User: The target is the YhgE/Pip C-terminal domain protein from Methanosarcina.

Target sequence: MVTCIGTAVAGSSADQVQAASLNVTRDGVNYISGQVQIAQTDNGEINQASKNNLKVVYDKDGNIKKVVARLDEEQQVDSWSNNGDNEIDTSSEQGFGISKIENGVNVDLYQLQHAAQTSDGTINQKQSAVVKVKLKENKEVVSVKLKQKQEVKSEQKQVIKYQKQV

Starting minibinder: SAEEALAELKEALEEKLAELAEEYRRRGRVSSSALLELVREFIELGREAVSSPRADVLEVKVPDGDRVGVSLTVRFLYFPPR

A model of the two together, with the target as the first chain:
Amino acid sequence: MVTCIGTAVAGSSADQVQAASLNVTRDGVNYISGQVQIAQTDNGEINQASKNNLKVVYDKDGNIKKVVARLDEEQQVDSWSNNGDNEIDTSSEQGFGISKIENGVNVDLYQLQHAAQTSDGTINQKQSAVVKVKLKENKEVVSVKLKQKQEVKSEQKQVIKYQKQV
Amino acid sequence: SAEEALAELKEALEEKLAELAEEYRRRGRVSSSALLELVREFIELGREAVSSPRADVLEVKVPDGDRVGVSLTVRFLYFPPR
């Protein structure tokens, strides 16, 4: 009923970010991660999922042999707004840095997703990053491997922006 | 103490999340780089709060408001050699 009171935002908007610092040394593994999700909609539905997992594999002597970190992000942004302005804005970014430290390596990771639309439709975004760190029997880091994937899908009802009526 | 430092971090997180939610409510967006900088700031604050190796996990989720959903999680994991 009340639809015209000073509302500044139309459509659906969603953002999520993960960042992590993986520190792998002979003294152990320190992992710190943060993730933020924020979403808003005037008429729609938003689902956001953000996970991170760390797995540490020890050898039979109790030394760290392998470390695996995985960051997953997925969001679905639905908008049912019908204001005649059909705009879609999506972006995603992944990054990493690897640095040597006194007794090992540090790996910094981040992932971010942004989706916004004023159209009548659905946006799906998904991305993941996996880091694997392997150590030798003498606790020396042998390799750091990174794999990254991104997927974006969108489906909107067709809206004719330039149609002239006669 | 580490317990006191973690409690202070949680309170700071709740305050920042409330500010973020209010900005998002007013403007309908926040730049992705600003959001990333916020997460990195909390990672650094967490590192300072947990300055020694420990087997701790801290997850803080602070939902905000009816129209804007906001959450933040910070995790600290330590795996010693055996």
């Amino acid at each position: 009923m009340v639809t015209c009171i000073g509302t500044a935002v139309a459509g659906s908007s969603a953002d999520q970010v993960q960042a992590a610092s993986l520190n792998v040394t002979r003294d152990g593994v320190n992992y710190i991660s943060g993730q933020v999700q924020i979403a808003q909609t005037d008429n729609g539905e938003i689902n956001q999922a953000s996970k991170n997992n760390l797995k540490v594999v020890y050898d039979k002597d109790g030394n760290i042999k392998k470390v695996v970190a995985r960051l997953d992000e997925e969001q679905q942004v639905d908008s049912w707004s019908n204001n005649g302005d059909n705009e879609i804005d999506t972006s995603s970014e992944q990054g990493f840095g690897i640095s040597k430290i006194e007794n090992g390596v540090n790996v910094d990771l981040y992932q971010l997703q942004h989706a916004a639309q004023t159209s009548d439709g659905t946006i799906n975004q998904k991305q993941s990053a996996v880091v694997k760190v392997k150590l030798k029997e003498n606790k020396e880091v042998v390799s750091v491997k990174l794999k990254q994937k991104q997927e974006v899908k969108s489906e909107q009802k067709q809206v004719i922006k330039y149609q002239k009526q006669v | 103490s580490a317990e006191e430092a973690l409690a202070e971090l949680k309170e700071a997180l709740e305050e920042k999340l409330a500010e973020l939610a209010e900005e998002y409510r007013r403007r309908g967006r926040v730049s992705s780089s600003a959001l990333l900088e916020l997460v990195r700031e909390f990672i650094e604050l967490g590192r300072e709060a947990v300055s020694s190796p420990r087997a701790d996990v801290l997850e803080v989720k602070v939902p905000d408001g009816d129209r804007v959903g906001v959450s933040l999680t910070v995790r600290f994991l330590y795996f010693p050699p055996r």

All structures and outcomes here are computed predictions about the interface, not measurements.

What does L77Y + Y78H do to the starting binder?

Reply: Computed binding stays about level, so the start remains the running best. Both positions lie in the binder's second strand, which pairs with a target strand. Tyr77 keeps the backbone hydrogen bond and packing with target Tyr31 but loses leucine's contact with target Leu54. His78 trades a hydrogen bond to the backbone of target Asp27 for bonds to target Asn30 and the Val29 backbone. Gains and losses may cancel.

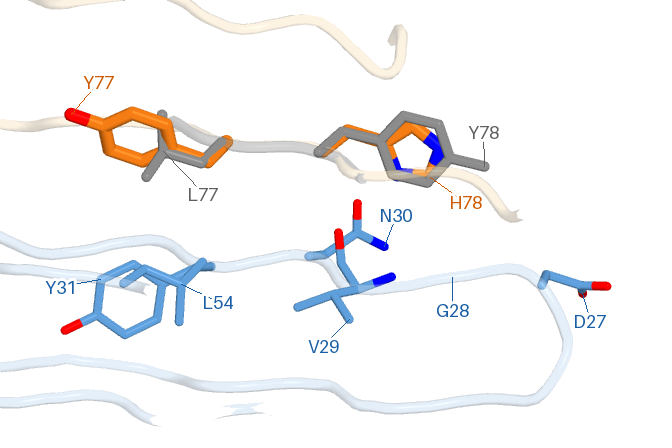
L77Y + Y78H near target Asp27, Val29, Asn30, Tyr31 and Leu54, with old side chains gray, new ones orange and target residues blue. Throughout, dashed lines are the polar contacts of just the one model drawn; the text goes by what most predictions agree on, which may be fewer bonds.

User: What about L36I + R40I, in the second helix?

Reply: Predicted binding is essentially unchanged, and neither edit is kept. Binder Leu36 rests against target Val17, Tyr110 and Leu112, and isoleucine holds on to the latter two. Binder Arg40 only grazes the target, so Ile40, with no lasting contact, probably gives up little.

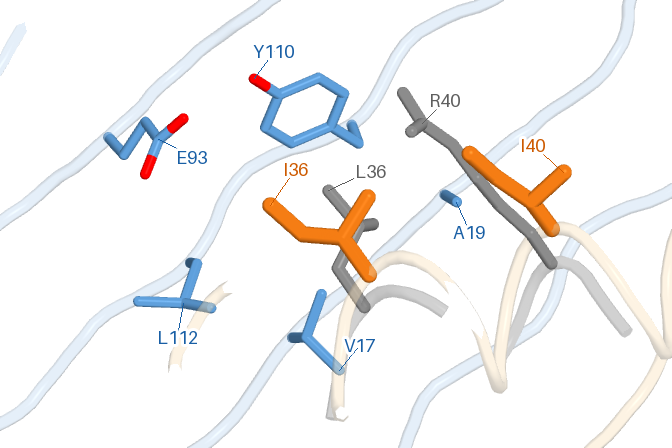
L36I + R40I beside target Val17, Ala19, Tyr110 and Leu112.

User: How does Y24K + V70A fare?

Reply: It outperforms the start in silico and becomes the running best. In the binder's first helix, Lys24 preserves tyrosine's hydrogen bond to target Ser13 and its packing along target Ile38, Ala39 and Gln40, while the hydrogen bond to target Asp15 becomes a salt bridge. In the strand, Ala70 still touches target Ile38, as valine does. Binder Ser32 also gains a hydrogen bond to target Asp15, and binder Arg67 a backbone bond to target Thr41. The charge pairing may help, but the credit cannot be divided between the edits.

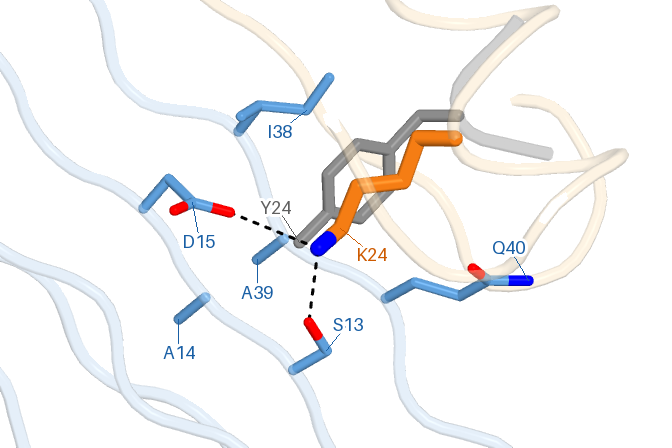
Y24K with target Ser13, Asp15, Ile38, Ala39 and Gln40.

User: What happens with F76Q?

Reply: Computed binding goes down relative to the running best. This strand position lies against target Ile32 with either side chain, but a polar amide is probably a poorer partner for isoleucine than a phenyl ring. A new salt bridge elsewhere, from binder Arg29 to target Asp89, does not rescue the candidate.

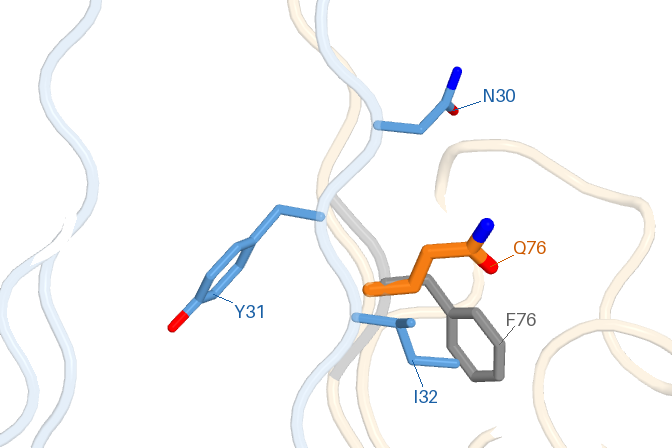
F76Q next to target Asn30, Tyr31 and Ile32.

User: And R40K + Y78M?

Reply: The pair is predicted to diminish binding. In the running best, binder Arg40 leans on target Tyr110, which the shorter lysine does not steadily reach. Met78 still touches target Asn30 but has no hydroxyl to bond with the backbone of target Asp27. Either loss could contribute.

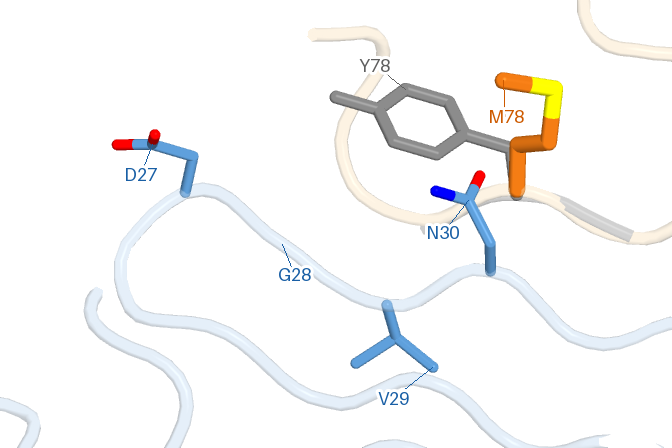
Y78M with target Asp27, Gly28, Val29 and Asn30.

User: What does L35E do?

Reply: This candidate underperforms in silico. Leu35, in the binder's second helix, sits against target Asp15 and Val17. Glutamate keeps those contacts and reaches target Ile38, but it brings a negative charge close to Asp15, whose hydrogen bond with binder Ser32 disappears. Repulsion and the burial of a charge are plausible causes.

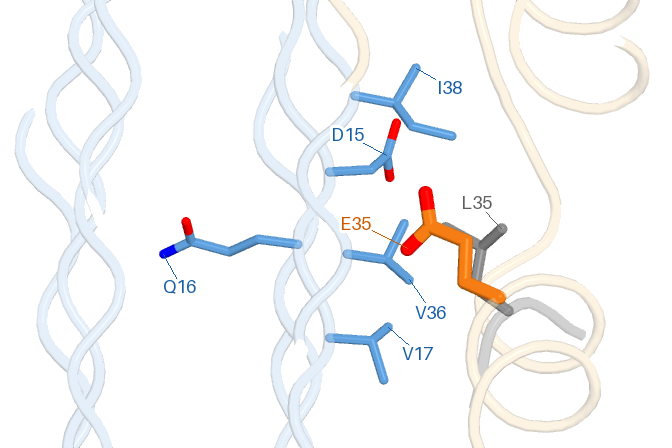
L35E among target Asp15, Val17, Val36 and Ile38.

User: How about L36V + R67W?

Reply: Predicted binding falls. The smaller binder Val36 retains only target Tyr110, letting go of Val17 and Leu112. In the loop before the binder's second strand, Arg67 packs and hydrogen bonds with target Thr41 and Asp42, whereas tryptophan merely brushes them. Both sites lose contact, so neither edit can be singled out.

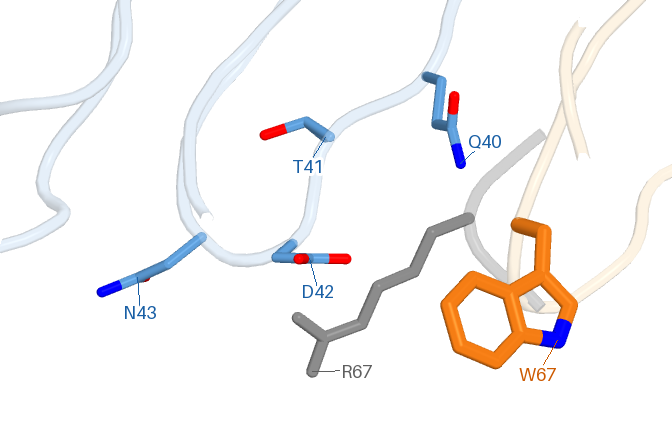
R67W near target Gln40, Thr41 and Asp42.

User: What is the effect of K24N?

Reply: Computed binding drops. Binder Asn24 touches only target Ile38, giving up lysine's hydrogen bond to target Ser13, salt bridge with Asp15 and packing on Ala39 and Gln40. Tyrosine and lysine both span this patch, which suggests that asparagine is too short.

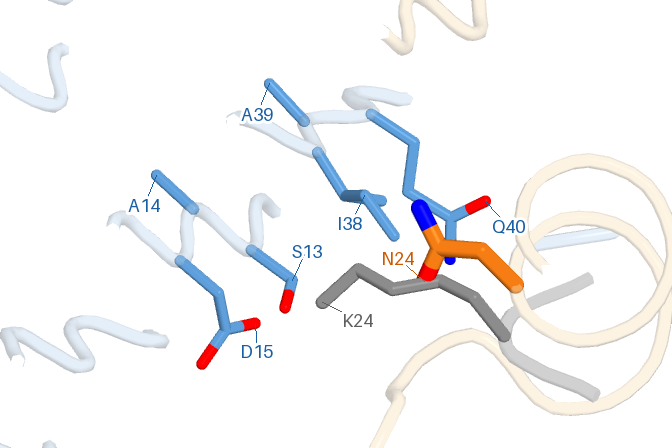
K24N facing target Ser13, Asp15, Ile38, Ala39 and Gln40.

User: What about F76Y?

Reply: It is predicted to diminish binding. The binder's ring still meets target Ile32, and the only contact lost is a distant hydrogen bond from binder Arg67 to the backbone of target Asp42. The contacts do not really explain the result, though together with glutamine it hints that polar groups are unwelcome here.

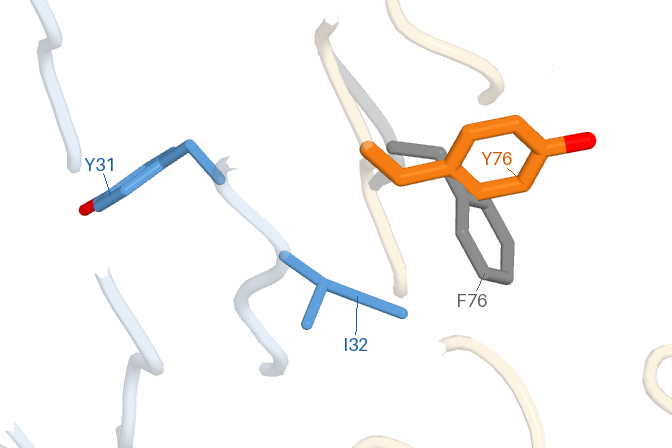
F76Y beside target Tyr31 and Ile32.

User: And L36S?

Reply: The edit underperforms the running best in silico. Binder Ser36 hardly reaches target Leu112 and leaves Val17 and Tyr110 altogether, while nearby binder Val39 shifts from target Gly34 and Val36 to Val17. This patch seems to need a nonpolar side chain of about leucine's size, which also fits the isoleucine and valine candidates.

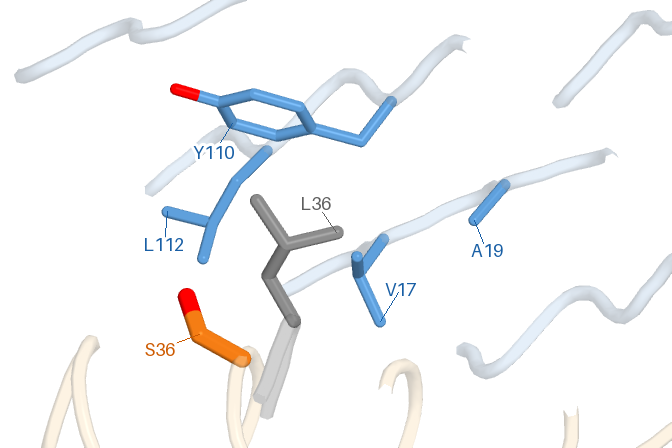
L36S with target Val17, Ala19, Tyr110 and Leu112.

User: What does T73R do?

Reply: It is predicted to boost binding, and it joins Y24K + V70A in the running best. Binder Thr73 holds target Gln35 only through the backbone. Arginine keeps that strand pairing and lays its long side chain against Gln35, plausibly covering more surface. Binder Val68 also regains target Ile38, and binder Arg75 a hydrogen bond to target Asn52. The salt bridge from binder Lys24 to target Asp15 is lost, so it appears dispensable.

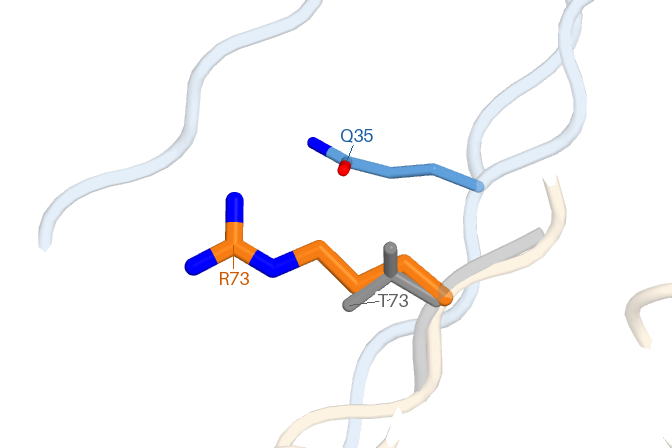
T73R alongside target Gln35.

User: How does S32L fare?

Reply: Computed binding goes down. In the second helix, binder Ser32 hydrogen bonds to target Asp15. Leucine replaces that bond with packing on target Asp15, Leu112, Gln113 and His114, while binder Val30 and Val68 leave target Ile38. Covering a carboxylate with a greasy group may cost more than the added packing returns.

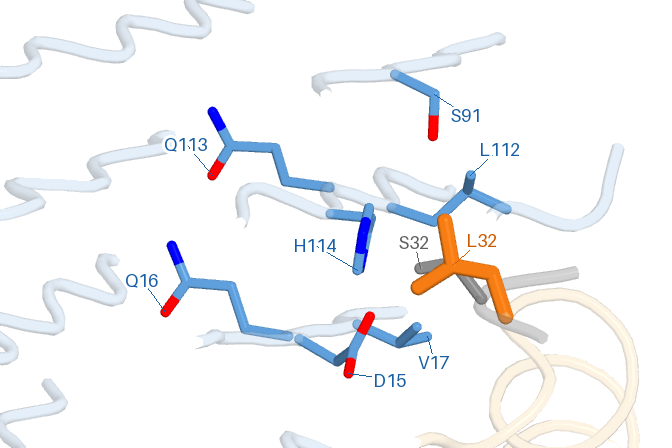
S32L near target Asp15, Leu112, Gln113 and His114.

User: What about I43M + F79V?

Reply: This candidate underperforms in silico. In the second helix, Met43 keeps isoleucine's contacts with target Ala19, Ile32 and Ser33 and adds Ala20 and Gly34. At the end of the binder strand, Val79 keeps the backbone bond to target Val29 and touches Val56, but loses phenylalanine's contact with target Leu54. The missing ring may be responsible, although methionine could share the blame.

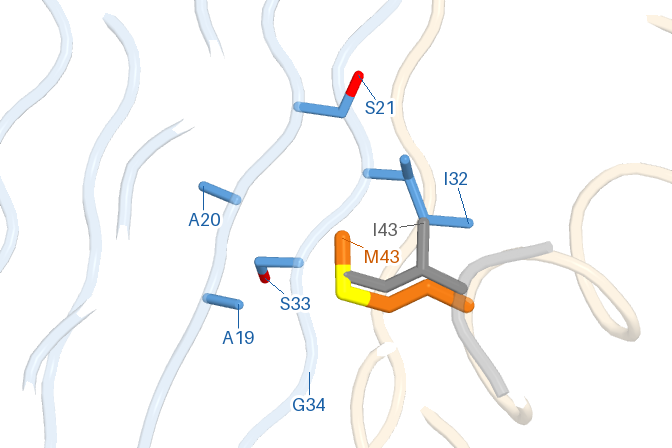
I43M with target Ala19, Ala20, Ile32, Ser33 and Gly34.

User: And V74F + F79V?

Reply: Predicted binding declines. In the binder strand, Phe74 settles on target Ser33 and Gly34, which valine only skims. Val79, however, now contacts neither target Leu54 nor Val56, and binder Pro80 loses its backbone hydrogen bond to target Tyr58. The edit shared with the previous candidate points toward a need for bulk at position 79, without isolating it.

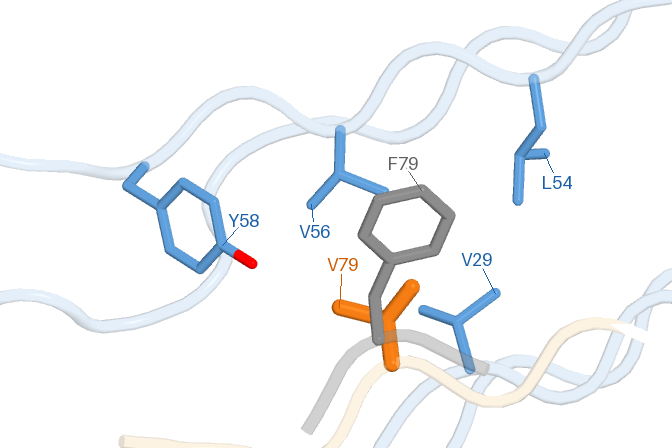
F79V near target Val29, Leu54, Val56 and Tyr58.

User: What happens with L35I?

Reply: Computed binding goes down sharply. Binder Ile35 keeps leucine's contacts with target Asp15, Val17 and Val36 and adds Ile38, but binder Val30, Val68 and Ala70 all lose their hold on Ile38. Branching close to the backbone may disturb the packing around that residue, though the contacts alone hardly account for so large a drop.

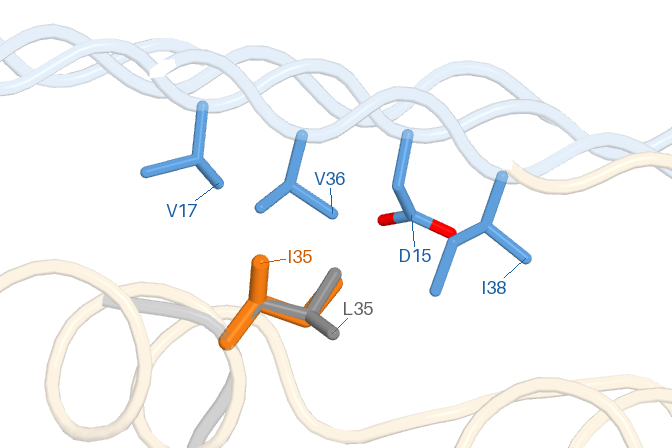
L35I among target Asp15, Val17, Val36 and Ile38.

User: Which design is best overall?

Reply: The one carrying Y24K + V70A + T73R. It far outperforms the start in silico, and its interface is predicted with confidence.

Final sequence: SAEEALAELKEALEEKLAELAEEKRRRGRVSSSALLELVREFIELGREAVSSPRADVLEVKVPDGDRVGASLRVRFLYFPPR

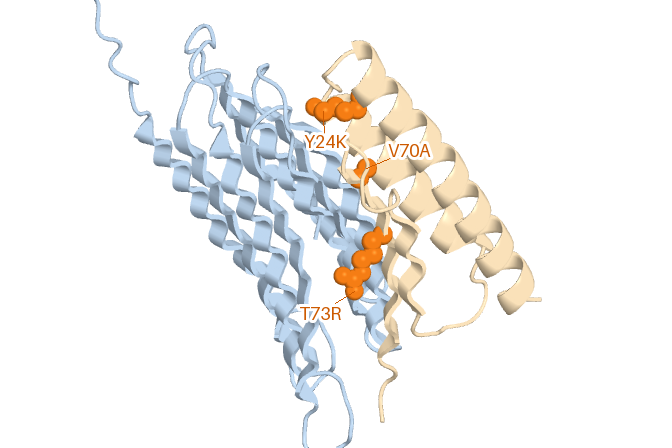
The whole final complex, with the target pale blue, the binder pale orange and side chains that differ from the start as orange spheres.

User: What does this target want from a binder?

Reply: The predictions favor a strand whose backbone, at binder positions 69 to 79, pairs with the target from Ala39 back to Val29, with a helix packed alongside. On that strand they favor arginine at 73 over target Gln35, phenylalanine at 76 against target Ile32, and probably a large nonpolar group at 79 for target Leu54 and Val56. Alanine suffices at 70, and positions 77 and 78 tolerate some change.

On the helix, they favor leucine specifically at binder position 35, and leucine or perhaps isoleucine at 36 for target Tyr110 and Leu112. Binder Val39 and Ile43 complete that nonpolar face. Around target Ser13 and Asp15, the preferred partners are a long hydrogen-bond donor such as lysine at binder position 24 and a serine at 32. Arginine at 67 suits target Asp42.

The predictions disfavor negative charge or isoleucine at binder position 35, leucine at 32, short side chains at 24 and 36, and polar groups at 76. Extra contacts alone do not signal better predicted binding, since several candidates that add them at the edited position still underperform.